Nanobody variants against Bacteroides WcaF

The target is the colanic acid biosynthesis acetyltransferase WcaF from Bacteroides, and the sequence used may be only one domain of it. The site is a surface made mostly of strands and loops, with aromatic, aliphatic and polar side chains.

Target sequence: MVRLFGAKIDWNVSLHPTVTIDYPWNLEMKDRSSLGEHCWAYAMASISIGKLSCIGKDVYLLTGSHDIEKNTFDLVTKPIVIGDGCWIATASTVLPNVTIGDYSVIGANSVVCKNVDSYCVVGGNPAKFIKKRIIKE

Starting nanobody (VHH) sequence: QVQLQESGGGLVQAGGSLRLSCAASGSISRARIMTWYRQAPGKQREWVATMYGPRVIFYASSVEGRFTLSRDNAKNTVYLQMNSLKPEDTAVYYCNLPRGKNNYWGQGTQVTVSS

Residues are numbered sequentially along each chain, without an antibody numbering scheme. All structures and binding effects here are computed, and however plausible, none has been measured. Each design is made from, and compared with, the best one so far, called the baseline.

Design 1. With methionine in place of Pro54 in CDR2, the binder is predicted to hold the target more firmly. The proline only grazes target Tyr60, whereas Met54 hydrogen-bonds to it through the main chain. Removing proline frees a backbone NH and relaxes the loop, so the benefit may owe little to the methionine side chain. Elsewhere, binder Ala31 settles against target Thr20 and Trp40, and binder Trp47 gains a backbone hydrogen bond with target Asn71. The binder loses packing by Arg32 on Trp40 and by Arg45 on Phe73, as well as the hydrogen bond from Tyr37 to His66. The edit is carried forward.

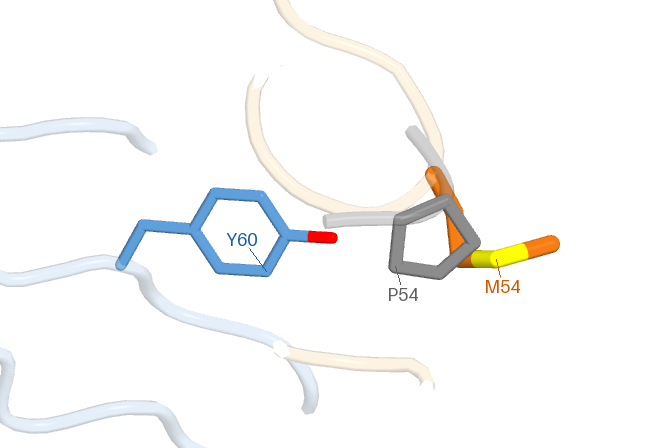
Methionine in place of Pro54 near target Tyr60, with the old side chain in gray, the new one in orange and the target in blue. Dashes in these pictures mark polar contacts in a single prediction; a bond that most other predictions lack is treated as absent in the text.

Design 2. With tyrosine in place of Arg32 in CDR1 and valine in place of Arg55 in CDR2, the predicted association seems to deteriorate sharply. No reliable pose emerges. In the baseline, Arg32 hardly meets target Trp40, while Arg55 hydrogen-bonds to the backbone of target Asp58, Ala91 and Ser92, bonds to Thr93, and rests on Tyr60 and Ala91. Valine can supply none of these side-chain hydrogen bonds, making it the likelier cause, although the pair does not separate the two edits. Neither is kept.

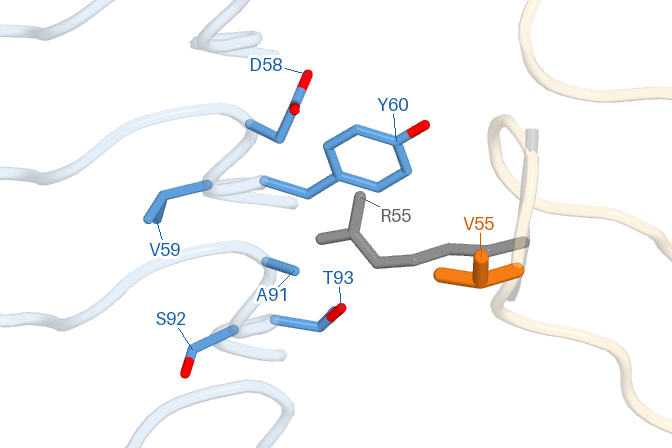
Valine in place of Arg55, overlaid on the baseline pose, with target Asp58, Tyr60 and Ala91 to Thr93.

Design 3. For the variant with serine in place of Arg32 and leucine in place of Val56 in CDR2, computed affinity rises relative to the baseline. Ser32, like the arginine, just brushes target Trp40. Val56 lies against target Tyr60 and Thr93, whereas Leu56 makes only light contact with Leu62, Thr93 and Leu95. These contacts do not explain the gain, and neither edit can be credited alone. Both enter the baseline.

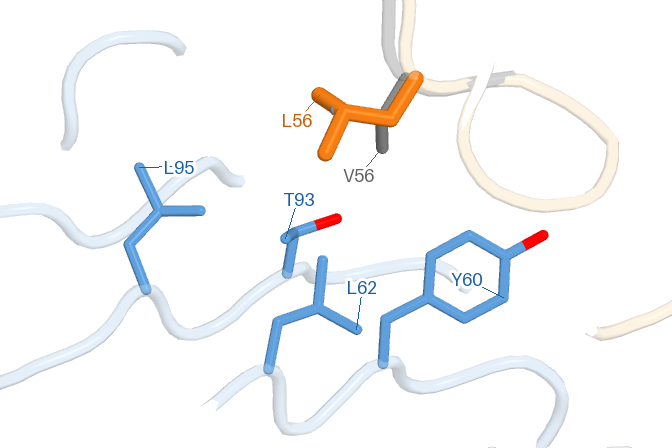
Leucine in place of Val56, with target Tyr60, Leu62, Thr93 and Leu95.

Design 4. Leucine in place of Tyr52 and arginine in place of Leu56, both in CDR2, greatly weaken predicted binding. The variant cannot be placed with confidence. Tyr52 normally fits against target Trp40, Leu62, Ser65 and Phe73, a broad patch that leucine may be too small to cover. Arg56 would also bring a charge near target Leu62 and Leu95. Either edit could be responsible, and the baseline stands.

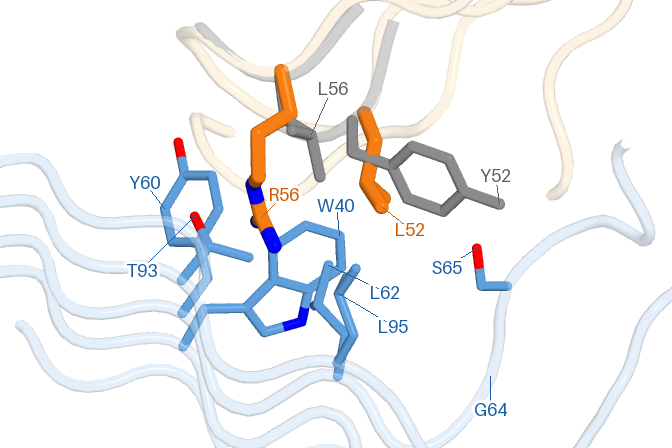
Leucine in place of Tyr52 and arginine in place of Leu56, overlaid on the baseline pose, with target Trp40, Tyr60, Leu62 and Leu95.

Design 5. Under phenylalanine in place of Tyr52 and serine in place of Phe58 in CDR2, modelled affinity moves steeply downward. Again no convincing complex forms. Phe52 keeps the ring but lacks the hydroxyl, and Ser58 gives up the ring that lies on target His66. Because the edits come together, this does not establish that the hydroxyl is required. Both are discarded.

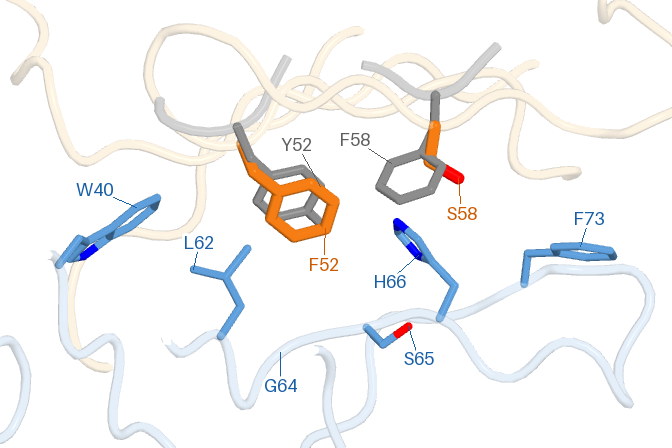
Phenylalanine in place of Tyr52 and serine in place of Phe58, with target Trp40, Leu62, His66 and Phe73.

Design 6. The model suggests that glutamate in place of Gly53 in CDR2 leaves affinity far lower than before. The binding mode becomes uncertain. The glycine sits in light contact with target Trp40 and Tyr60, where there may be little room for a charged side chain. The loop may also need a backbone shape that glycine adopts easily. Gly53 stays.

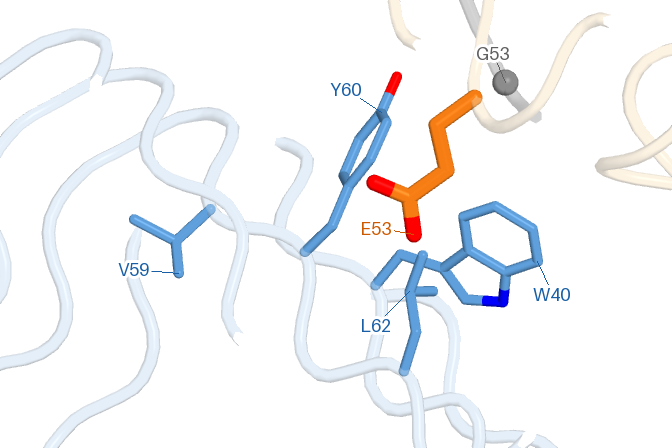
Glutamate in place of Gly53, overlaid on the baseline pose, with target Trp40, Tyr60 and Leu62.

Design 7. With serine in place of Arg30 in CDR1, the binder is expected to hold the target less firmly. Arg30 forms a salt bridge with target Asp58 and both packs against and hydrogen-bonds to His38. The short, neutral serine merely skims target Tyr60. The loss of reach and charge probably accounts for the decline, and the arginine is retained.

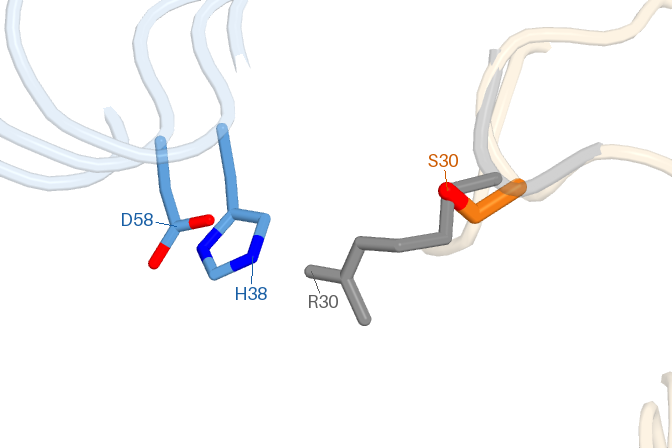
Serine in place of Arg30, with target His38 and Asp58.

Design 8. With leucine in place of Arg55, the computed association seems to deteriorate severely. No dependable pose is found. Leucine could in principle lie against target Tyr60 and Ala91, but it has no donor for the backbone carbonyls that arginine reaches. This single edit suggests that hydrophobic bulk is insufficient here. The baseline is unchanged.

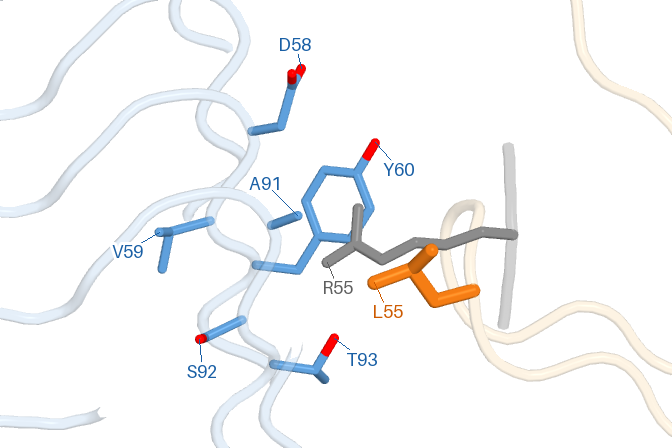
Leucine in place of Arg55, with target Asp58, Tyr60 and Ala91 to Thr93.

Design 9. For the variant with threonine in place of Arg55, predicted affinity falls far below the baseline. This complex too lacks a well-defined pose. Threonine can donate a hydrogen bond, but it is probably too short to reach the target backbone at Asp58, Ala91 or Ser92. Polarity alone appears insufficient as well, and the edit is dropped.

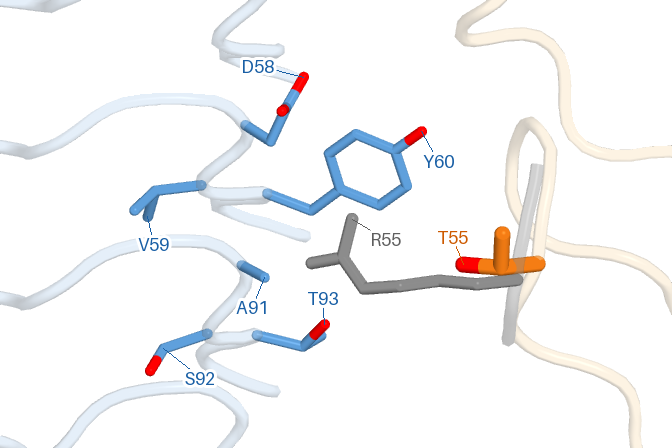
Threonine in place of Arg55, with target Asp58, Tyr60 and Ala91 to Thr93.

Design 10. Glutamate in place of Pro98 in CDR3 strengthens predicted binding. The proline has no lasting contact with the target, whereas Glu98 hydrogen-bonds to Tyr42, whose hydroxyl is a natural partner for a carboxylate. The neighboring binder Arg99 gains a salt bridge with target Asp22, perhaps because the loop is freer without proline. Binder Glu46 also comes to rest on target Asn71, and Tyr52 gains a hydrogen bond to target His66, although Trp47 loses its packing on that histidine. This design becomes the baseline.

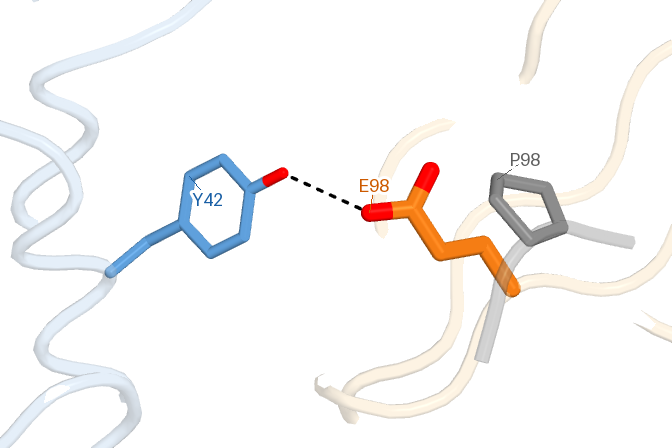
Glutamate in place of Pro98, with target Tyr42.

Design 11. Under asparagine in place of Tyr52, computed affinity moves sharply downward. The model yields no trustworthy pose. In this baseline, Tyr52 packs against target Trp40, Leu62 and Ser65 and hydrogen-bonds to both the backbone and side chain of His66. Asparagine is polar but has neither the length nor the aromatic face that these contacts seem to need. The tyrosine remains.

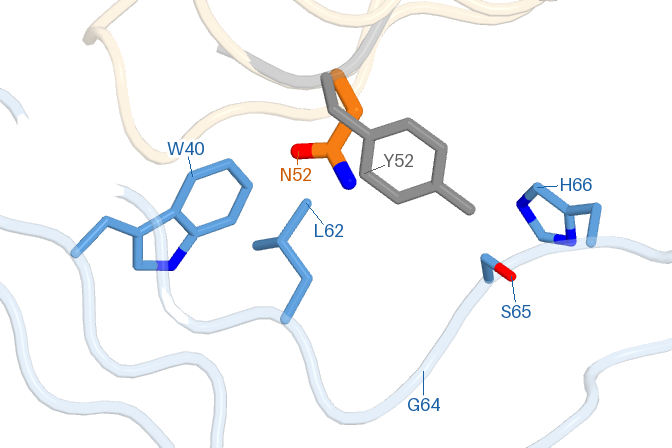
Asparagine in place of Tyr52, overlaid on the baseline pose, with target Trp40, Leu62, Ser65 and His66.

Design 12. The model suggests that phenylalanine in place of Glu98 leaves affinity lower than before. The hydrogen bond to target Tyr42 disappears, and the new ring makes only glancing contact with Tyr23 and Tyr42. Since glutamate fares better than both proline and phenylalanine, its benefit probably involves the polar contact as well as any loosening of the loop. Glu98 is kept.

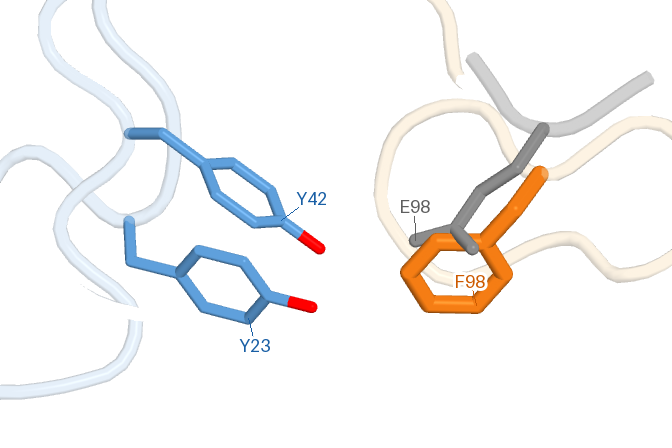
Phenylalanine in place of Glu98, with target Tyr23 and Tyr42.

Design 13. With tyrosine in place of Arg99 in CDR3, the binder is predicted to grip the target less firmly. The salt bridge with target Asp22 is lost, and Tyr99 finds no stable contact to replace it. Binder Glu46 and Trp47, in the framework, also lose their contacts with target Asn71. A positive charge appears to suit this position, and the edit is not adopted.

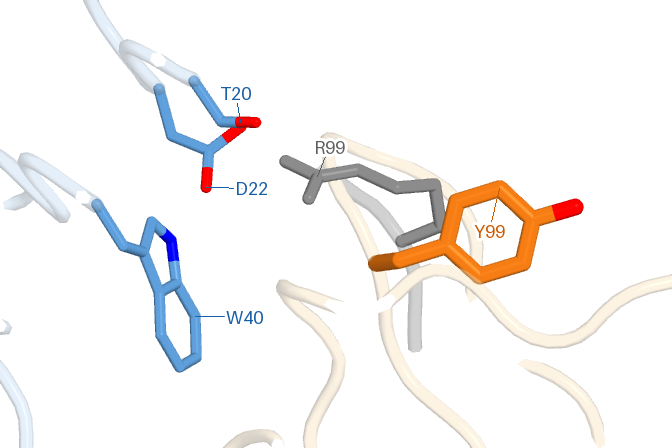
Tyrosine in place of Arg99, with target Thr20, Asp22 and Trp40.

Design 14. With histidine in place of Arg55, the modelled association seems to hold at about the baseline level. His55 preserves the hydrogen bond to the backbone of target Asp58 and the packing on Tyr60 and Ala91. The bonds to Ala91, Ser92 and Thr93 are lost, as is the contact of binder Glu46 with target Asn71. Unlike valine, leucine and threonine, histidine combines a flat packing surface with a donor that reaches the Asp58 backbone, which may be enough. With no clear gain, the baseline keeps Arg55.

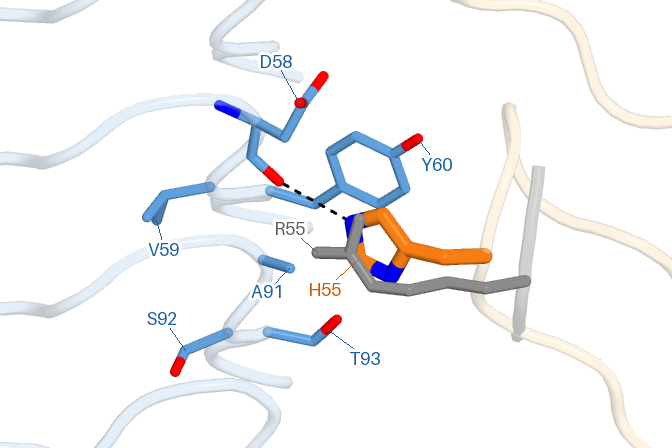
Histidine in place of Arg55, with target Asp58, Tyr60 and Ala91 to Thr93.

Design 15. For the variant with leucine in place of Ala31 in CDR1, predicted affinity falls a long way. Leu31 keeps the packing on target Thr20 and Trp40 and adds Tyr60. However, the salt bridge from binder Arg30 to target Asp58 and the hydrogen bond from binder Glu98 to target Tyr42 both disappear. The larger side chain may wedge the surfaces apart, at a cost that outweighs the extra packing. Ala31 stays.

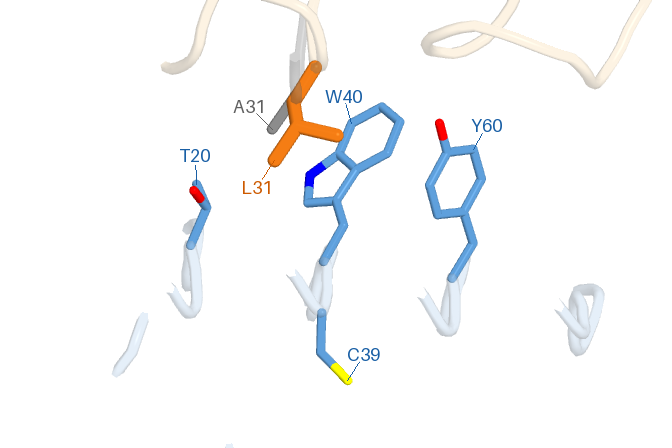
Leucine in place of Ala31, with target Thr20, Trp40 and Tyr60.

The best design overall is design 10, which carries Ser32, Met54, Leu56 and Glu98. Its predicted binding is far better than that of the starting nanobody, and its interface is modelled with moderate confidence.

Final sequence: QVQLQESGGGLVQAGGSLRLSCAASGSISRASIMTWYRQAPGKQREWVATMYGMRLIFYASSVEGRFTLSRDNAKNTVYLQMNSLKPEDTAVYYCNLERGKNNYWGQGTQVTVSS

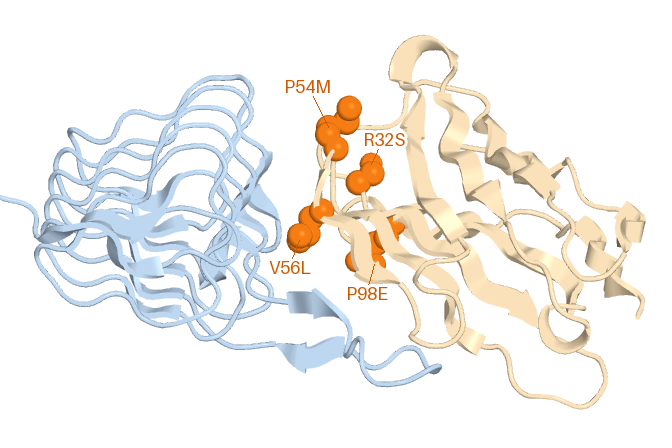
The whole final complex, with the target in pale blue, the binder in pale orange and the side chains that differ from the start as orange spheres.

The predictions favor an interface centered on CDR2. Binder position 52 suits tyrosine, which covers target Trp40 and Leu62 and bonds to His66. Position 55 suits arginine or histidine, apparently because both pack on target Tyr60 and Ala91 while reaching the Asp58 backbone. Around this center, the predictions favor matched polar pairs: binder Arg30 with target Asp58, Glu98 with Tyr42, and Arg99 with Asp22. Further packing comes from binder Ile33 on target Trp40 and Tyr42, Tyr37 on Phe73, Trp47 and Phe58 on Ile68, and Lys101 on Tyr23, though none of these is tested alone.

Small residues are favored at binder positions 31 and 53, and methionine and glutamate are preferred to proline at 54 and 98, respectively. The predictions argue against adding bulk beside target Trp40 and Tyr60 at 31 or 53, placing a short polar residue at 52, using an aliphatic or short residue at 55, and trading the charged side chains at 30, 98 or 99 for neutral ones.